# Side-chain changes in a minibinder against a bacterial HTH hxlR-type domain-containing protein

The target is a bacterial HTH hxlR-type domain-containing protein.

Target sequence: MRRQSFASMDCPIARTLDIVGEWWTLLILRDLAQGINRFDTLQQHLGIARNILTVRLQTLLDHGLIERQCYQQRPERFEYRLTEKGADMNAVLKALRQWGERWTQAPDPTSTTSLSHGQTSEDTTLPTHPLS

Starting binder sequence: NEDEEIEEGLKEYFKVMKPIIYEMAIEKGVDSELIKKGMRKIDELLEKRDYKMSKFRKVADELGLDVFEVQRRVDEYLMNN

The predicted pose of the binder on its target:
């Protein structure tokens, strides 16, 4: 039985996913943290459809993770910046990067990975997720 | 002007979201009167240009749909079309 929304689940991770769990959202936050902060450069860097990017940015604005600032008056042009709330997601992005570097494989024909299906179910390094 | 481009992008997104919500409600076997009520709410949002994801998600949630699956289908459509 699938849930209609994570917001009704009493779990902070699920509530976070209601904000950042959609496709592209964490990658948008990554790019903003790296200074890629204008609509056209975000769109080109991510390869995301413009209308999807628009909705994702509006959602992040609505939840207070980013703010929009005018950087040019004639014509008016805007860029996006992380708020303090949005910048706190950088720790999450770091953890995701570290996990990905350890457990996922870049396409490199010389790369060698453990034959225990690449990620053994009995590996003592398997993370234990807290319930909150 | 950039504000007009933002509104056009929001409009394009939510105009795709409407038929996807409808299709998913049909697939799930949602009661036809509940579907009609949900579609009227969505039409009101579109008419008012009230392009807030939370409001469209609320309609999907009232229809018992998985709101992330709705958005995944919208994203997939927009990336491929």
């Amino acid at each position: 039985m699938r849930r209609q929304s994570f917001a009704s689940m009493d779990c902070p991770i699920a509530r976070t996913l209601d904000i950042v769990g959609e496709w592209w959202t964490l990658l948008i936050l990554r790019d903003l943290a790296q200074g890629i902060n204008r609509f056209d450069t975000l769109q080109q860097h991510l390869g995301i459809a413009r209308n999807i990017l628009t909705v994702r940015l509006q959602t992040l604005l609505d939840h207070g993770l980013i703010e929009r600032q005018c950087y040019q008056q004639r014509p008016e042009r805007f860029e996006y910046r992380l708020t303090e709330k949005g910048a706190d997601m950088n720790a999450v992005l770091k953890a995701l990067r570290q996990w990905g570097e350890r457990w996922t494989q870049a396409p490199d024909p010389t790369s060698t990975t453990s034959l225990s299906h690449g990620q053994t179910s009995e590996d003592t390094t398997l993370p234990t997720h807290p319930l909150s | 002007n950039e504000d007009e481009e933002i509104e056009e992008g929001l409009k394009e997104y939510f105009k795709v979201m409407k038929p996807i919500i409808y299709e998913m409600a049909i697939e799930k076997g949602v009661d036809s009167e509940l579907i009609k009520k949900g579609m009227r709410k969505i039409d009101e949002l579109l008419e008012k240009r009230d392009y807030k994801m939370s409001k469209f998600r609320k309609v999907a949630d009232e229809l018992g749909l998985d709101v992330f699956e709705v958005q995944r289908r919208v994203d997939e459509y927009l990336m491929n079309n």

All structures and binding effects described here are computational predictions, not measurements.

## Helix 3 and the end of helix 4

The first mutant, Asp61Asn, alters a helix 3 residue that rests against target Gln4. The change is predicted to be neutral and is not kept. Asn61 has no lasting target partner, which suggests that the original contact contributes little.

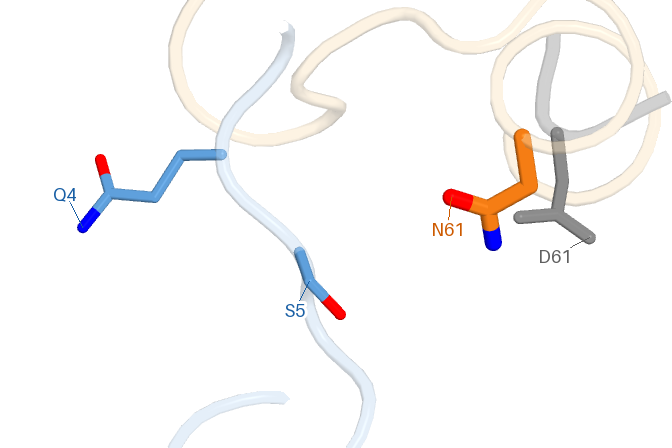
Asp61Asn near target Gln4 and Ser5, with the old side chain in gray, the new one in orange and target residues in blue. Throughout, dashed lines are the polar contacts of just the one model drawn; some don't hold up in repeat predictions, and the text doesn't count them.

In Glu5Gln/Gly64Tyr/Met79Ser, the main contacts at stake are those of Met79 with target Trp24, Ile48, Ala49 and Ile52; Glu5 grazes target Arg50, and Gly64 has no stable partner. This is a far poorer predicted binder. Gln5 is disengaged, Tyr64 meets target Arg2, and Ser79 only brushes target Ala49 and Ile52. Lost hydrophobic packing at position 79 is a plausible cause, though it is not isolated.

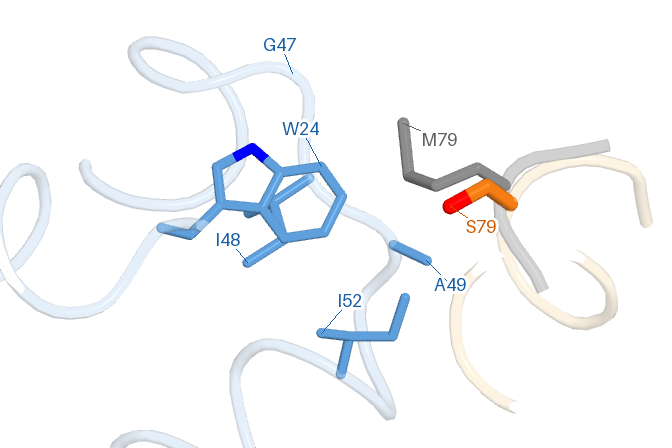
Met79Ser beside target Trp24, Ile48, Ala49 and Ile52.

Tyr13Ala/Leu65Met/Met79Leu replaces the same methionine, a loop leucine without steady contacts, and a helix 1 tyrosine lying on target Asn51, Ile52 and Val55. It is predicted to impair binding severely. No reliable binding arrangement emerges, so the missing aromatic ring is only a suspect.

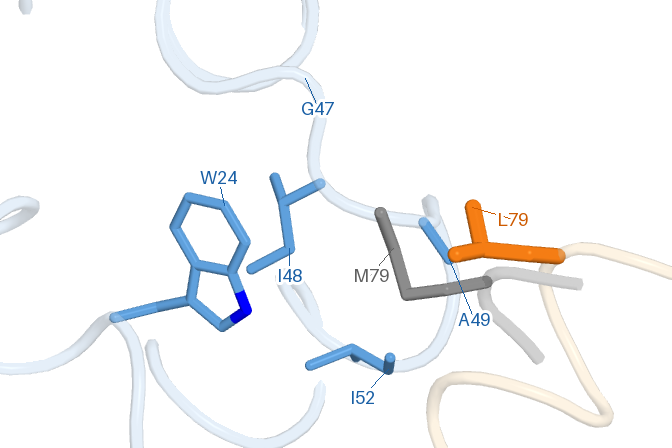
Met79Leu with target Trp24, Ile48, Ala49 and Ile52.

Asn1Ser/Arg57Lys/Met79Gln changes Met79 together with the unengaged first residue and Arg57, which forms a salt bridge with target Glu22 and hydrogen-bonds to the backbone of target Asp18. It is a better predicted binder and becomes the best design so far. Ser1 stays free, Lys57 keeps only the salt bridge, and binder Gln71 loses its hydrogen bond to Glu22. Gln79 touches target Ile48 and hydrogen-bonds to the backbone of target Gly47 and Ala49. An amide suits exposed loop backbone, but no single change can be credited.

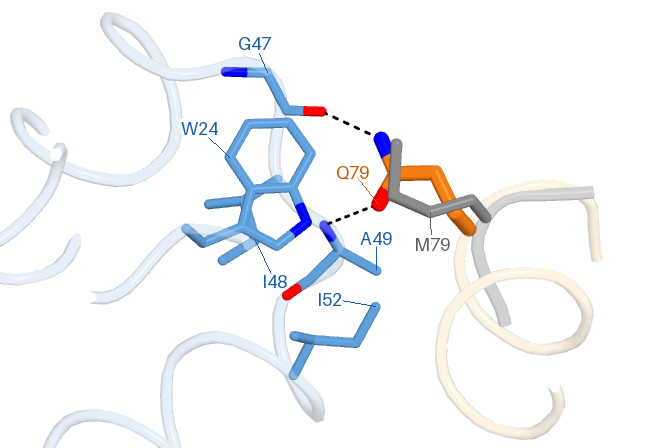
Met79Gln at the target loop containing Gly47, Ile48 and Ala49.

## Helices 1 and 4 around target Asn51 and Ile52

Gly9Trp/Tyr13Leu/Phe68Asn involves a glycine just within reach of target Arg50, Asn51 and Thr54, the tyrosine on target Ile52 and Val55, and a phenylalanine against target Glu22. The combination is predicted to be strongly deleterious. The complex cannot be modelled with confidence, leaving both crowding by tryptophan and loss of the original rings as possible explanations.

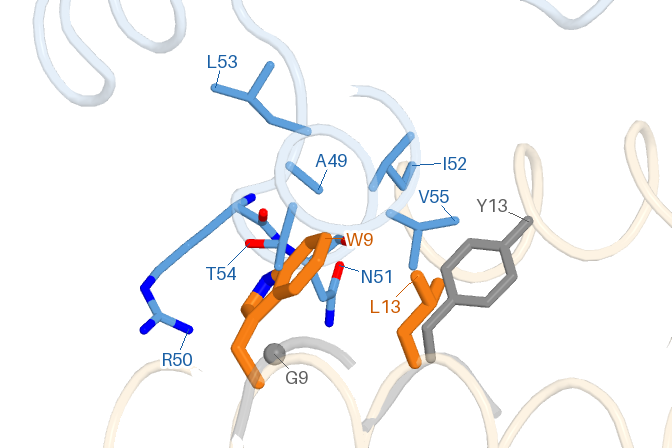
Tyr13Leu and Gly9Trp, superimposed on the earlier design's pose, near target Arg50, Asn51, Ile52, Thr54 and Val55.

Gly9Leu changes only that lightly contacting glycine. It is predicted to improve binding and is carried forward. Leu9 packs against target Arg50, Asn51 and Thr54, probably filling space that glycine leaves empty, since even polar residues offer carbon surfaces for packing. Leucine also favors a helix more than glycine does.

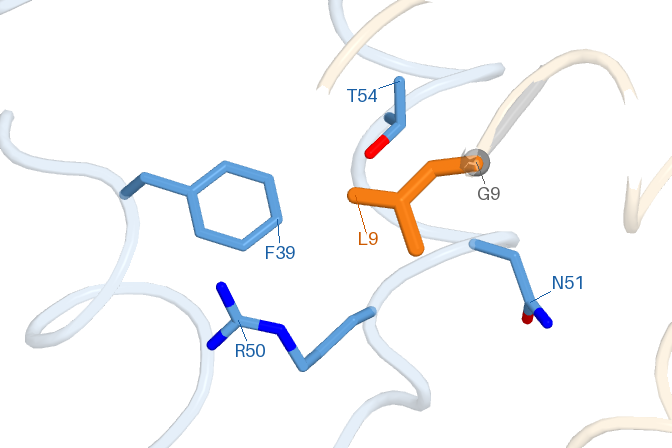
Gly9Leu facing target Phe39, Arg50, Asn51 and Thr54.

In Leu10Ala/Asp75Glu/Gln79Asn, the original leucine covers target Thr54 and Val55, the aspartate touches target Ile52 and pairs with target Arg56, and the glutamine holds the target loop. The result is a much poorer predicted binder. Glu75 preserves the aspartate's contacts, whereas Ala10 and Asn79 scarcely reach the target, and binder Asp3 approaches the like-charged target Glu76. The shortened side chains may explain the loss, despite new packing by binder Leu9 and Met53.

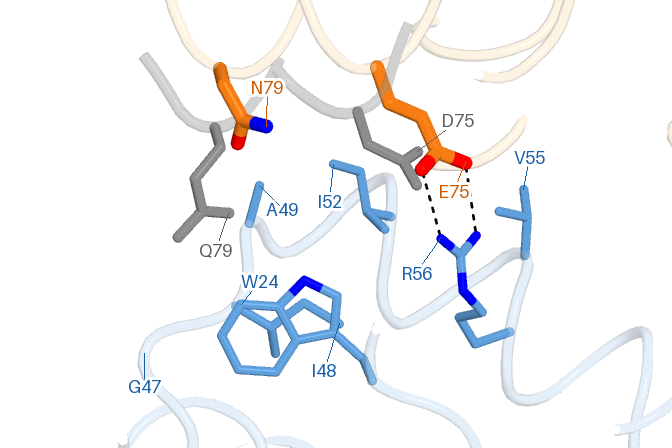
Gln79Asn and Asp75Glu with target Gly47, Ala49, Ile52 and Arg56.

## The binder loop, helix 4 and the start of helix 1

Leu65Val shortens a loop residue in marginal contact with target Arg2. Predicted binding is essentially unchanged, and leucine stays. Val65 makes no persistent contact, consistent with a peripheral position.

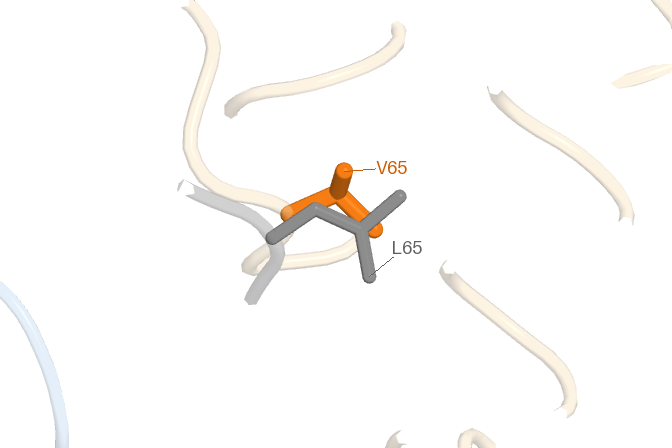
Leu65Val, with no target residue near enough to show.

Glu12Gly/Phe68Leu/Gln71Arg replaces a glutamate hydrogen-bonded to target Asn51, a phenylalanine now skimming target Leu17, Asp18 and Glu22, and a glutamine resting on that same Glu22. It is predicted to impair binding. Gly12 hardly reaches Asn51, although binder Leu9 and Tyr13 gain contacts there, and Leu68 is disengaged. Arg71 forms a salt bridge with Glu22 but lies near target Arg56. Repulsion may offset the new charge pair, and glycine may also loosen helix 1.

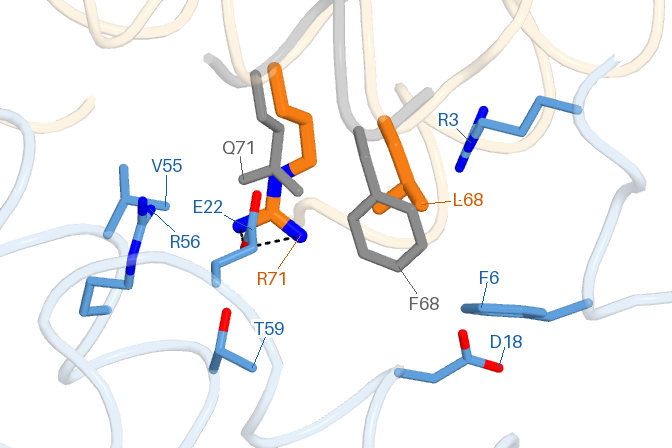
Gln71Arg and Phe68Leu near target Asp18, Glu22 and Arg56.

Glu2Arg reverses the charge of a residue that pairs with target Arg68 and leans on target Phe78. It is predicted to be neutral, and glutamate is retained. The new arginine packs against target Phe39 and Phe78, close to the positive target Arg50 and Arg68. Either the added packing compensates or the salt bridge is worth little.

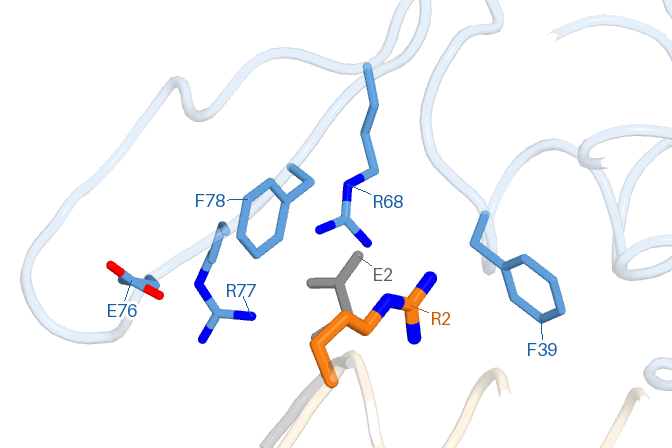
Glu2Arg among target Phe39, Arg68 and Phe78.

Leu78Asn puts a polar side chain where leucine lies on target Asn51 and Ile52. This mutant is a poorer predicted binder. Asn78 keeps both neighbors and hydrogen-bonds to Asn51, which binder Tyr13 now also touches, while binder Asp75 loses contact with Ile52. The hydrogen bond apparently fails to repay the loss of nonpolar surface against isoleucine.

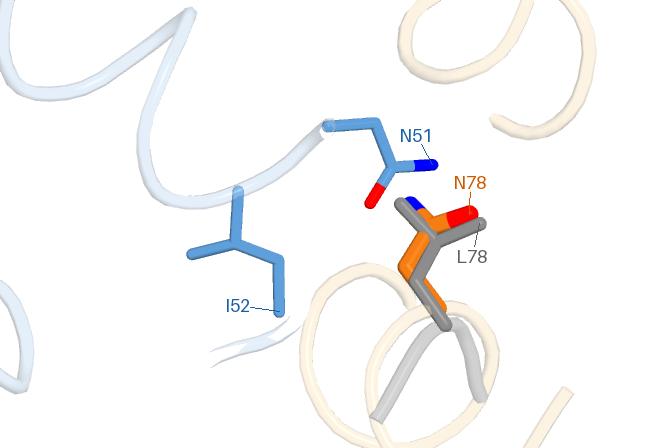
Leu78Asn against target Asn51 and Ile52.

## The binder's helix 1 face and loop edge

Glu2Ile/Tyr13Trp/Asp66Gln alters the glutamate paired with target Arg68, the tyrosine on target Ile52 and Val55, and a loop aspartate grazing target Arg2. It is predicted to be highly deleterious. Ile2 meets target Phe78 and Leu131, Trp13 covers target Asn51, Ile52 and Val55, and Gln66 brushes target Gln4. Binder Phe68 and Gln71 gain contacts with target Glu22, but Phe14 leaves target Val55 and Gln79 leaves target Ile48. The larger ring may displace its neighbors, although the other changes could contribute.

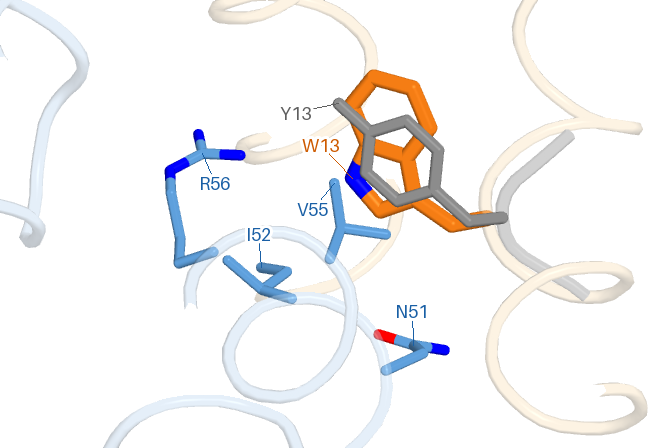
Tyr13Trp over target Asn51, Ile52 and Val55.

Gly64Asp adds a negative charge where the binder loop lightly touches target Arg2. Predicted binding stays about the same, so the change is left out. Asp64 finds no steady partner, showing that a nearby opposite charge need not produce a salt bridge.

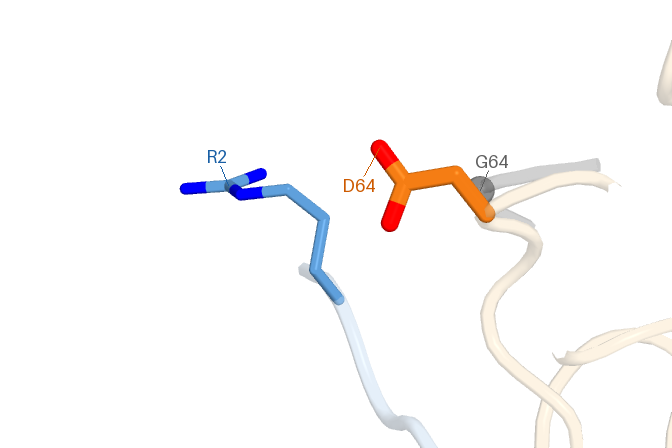
Gly64Asp near target Arg2.

Tyr13Ile/Gly64Gln/Gln71Trp changes that glycine again, along with the tyrosine on target Ile52 and Val55 and the glutamine on target Glu22. It is a far poorer predicted binder, with no dependable placement on the target. Contacts cannot explain this, but every mutant lacking Tyr13 fares badly, which suggests a preference for tyrosine.

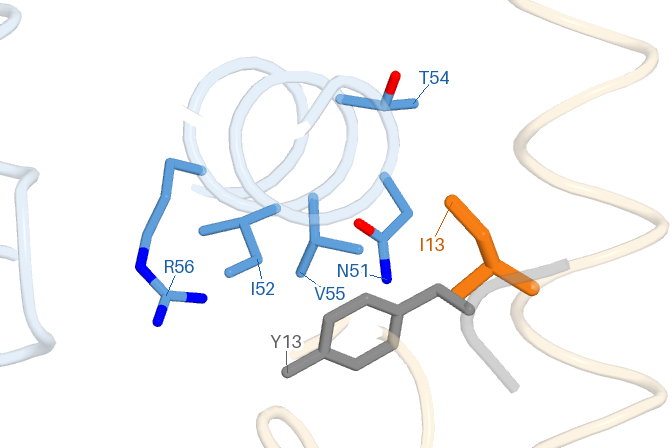
Tyr13Ile with target Asn51, Ile52 and Val55.

Glu2Arg/Leu65Phe/Asp75Gly repeats the charge reversal beside target Arg68, alters the leucine skirting target Arg2, and replaces the aspartate that engages target Ile52 and Arg56. It is predicted to impair binding greatly. The new arginine stays on target Phe78 near the like-charged Arg68, Phe65 has no stable contact, and Gly75 merely grazes Ile52. Because Glu2Arg alone is predicted to be neutral and position 65 appears peripheral, the likeliest cause is Asp75Gly, which removes a salt bridge and may destabilize helix 4.

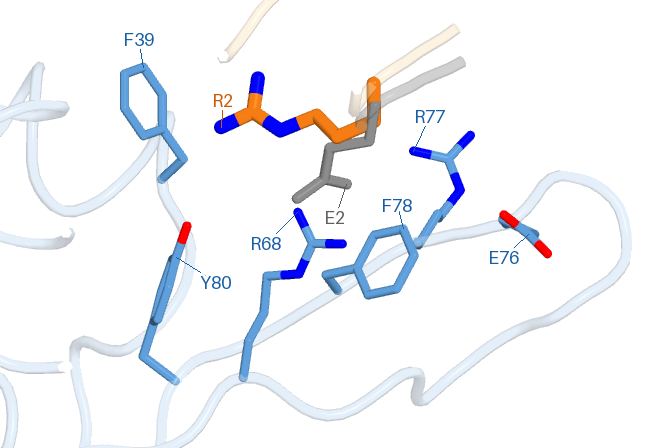
Glu2Arg beside target Arg68, Glu76 and Phe78.

## Helix 4 against the target loops

Gln71Thr places a shorter polar residue where glutamine rests on target Glu22. It is predicted to be beneficial and joins the best design so far. Thr71 keeps the packing and adds a hydrogen bond to Glu22, against which binder Phe68 also settles. The compact side chain probably presents its hydroxyl to the carboxylate at little cost in flexibility.

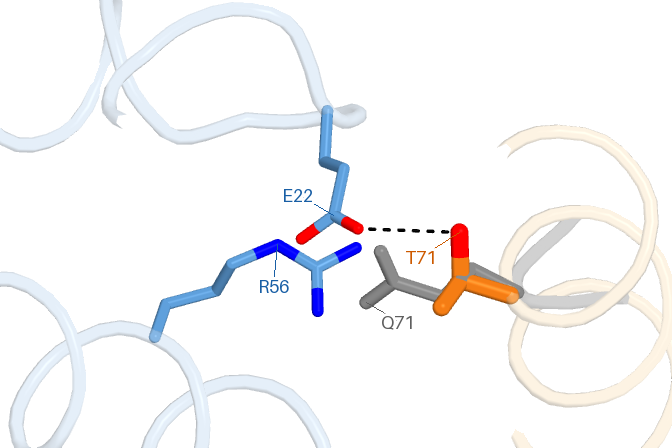
Gln71Thr with target Glu22 and Arg56.

Gln79Met restores the starting residue in place of a glutamine that touches target Trp24 and Ile48 and hydrogen-bonds to the backbone of target Gly47 and Ala49. The reversion is predicted to be neutral, and glutamine remains. Met79 lies against target Trp24, Ile48, Ala49 and Ile52, apparently trading hydrogen bonds for comparable packing. This cautions against attributing the gain from Asn1Ser/Arg57Lys/Met79Gln to glutamine alone.

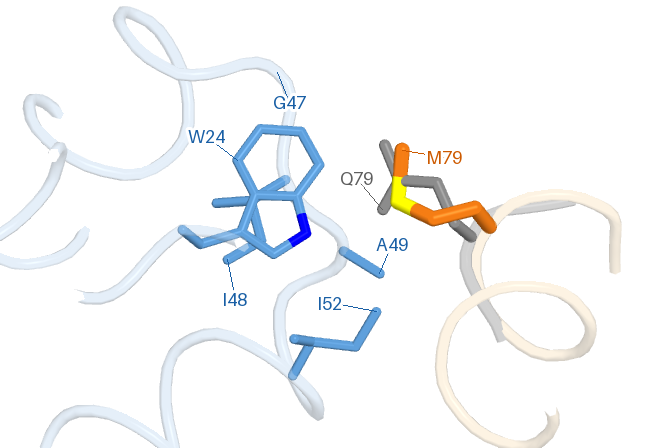
Gln79Met beside target Trp24, Ile48, Ala49 and Ile52.

## What the target wants from a binder

The best design overall carries Asn1Ser/Gly9Leu/Arg57Lys/Gln71Thr/Met79Gln. It is a far better predicted binder than the starting design, and its interface is modelled with confidence.

Final binder sequence: SEDEEIEELLKEYFKVMKPIIYEMAIEKGVDSELIKKGMRKIDELLEKRDYKMSKFKKVADELGLDVFEVTRRVDEYLQNN

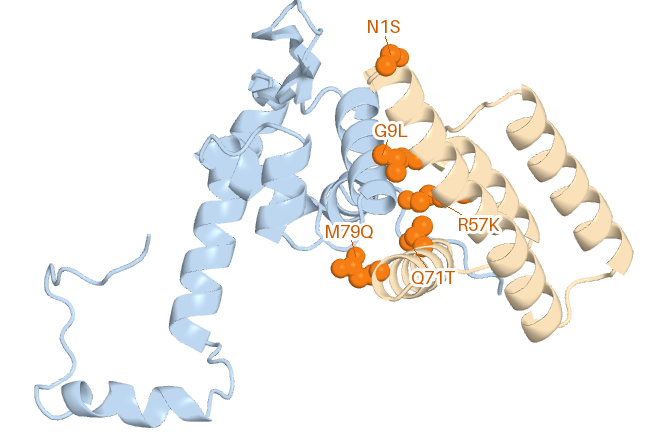
The final complex, with the target in pale blue, the binder in pale orange and side chains that differ from the start as orange spheres.

The predictions favor nonpolar and aromatic cover for the target helix from Arg50 to Val55, supplied by binder Leu9, Leu10, Tyr13, Phe14 and Leu78. Single changes support leucine at positions 9 and 78, whereas the evidence for Leu10 and Tyr13 comes from combined changes, and that for Phe14 from contacts alone.

Around this core, they favor an acidic residue at binder position 75 opposite target Arg56, and a small hydrogen-bond donor at 71 facing target Glu22, which binder Lys57 and Phe68 also contact. Position 79 appears to need a long, flexible side chain, either glutamine or methionine, to reach the target's Gly47 to Ala49 loop. Binder positions 2, 61, 64 and 65 tolerate the single changes tried without predicted gain.

The predictions argue against a polar asparagine at binder position 78 and, less certainly, against replacing Tyr13, shortening residues 10 or 79, putting glycine at 12 or 75, or placing a bulky side chain at 71.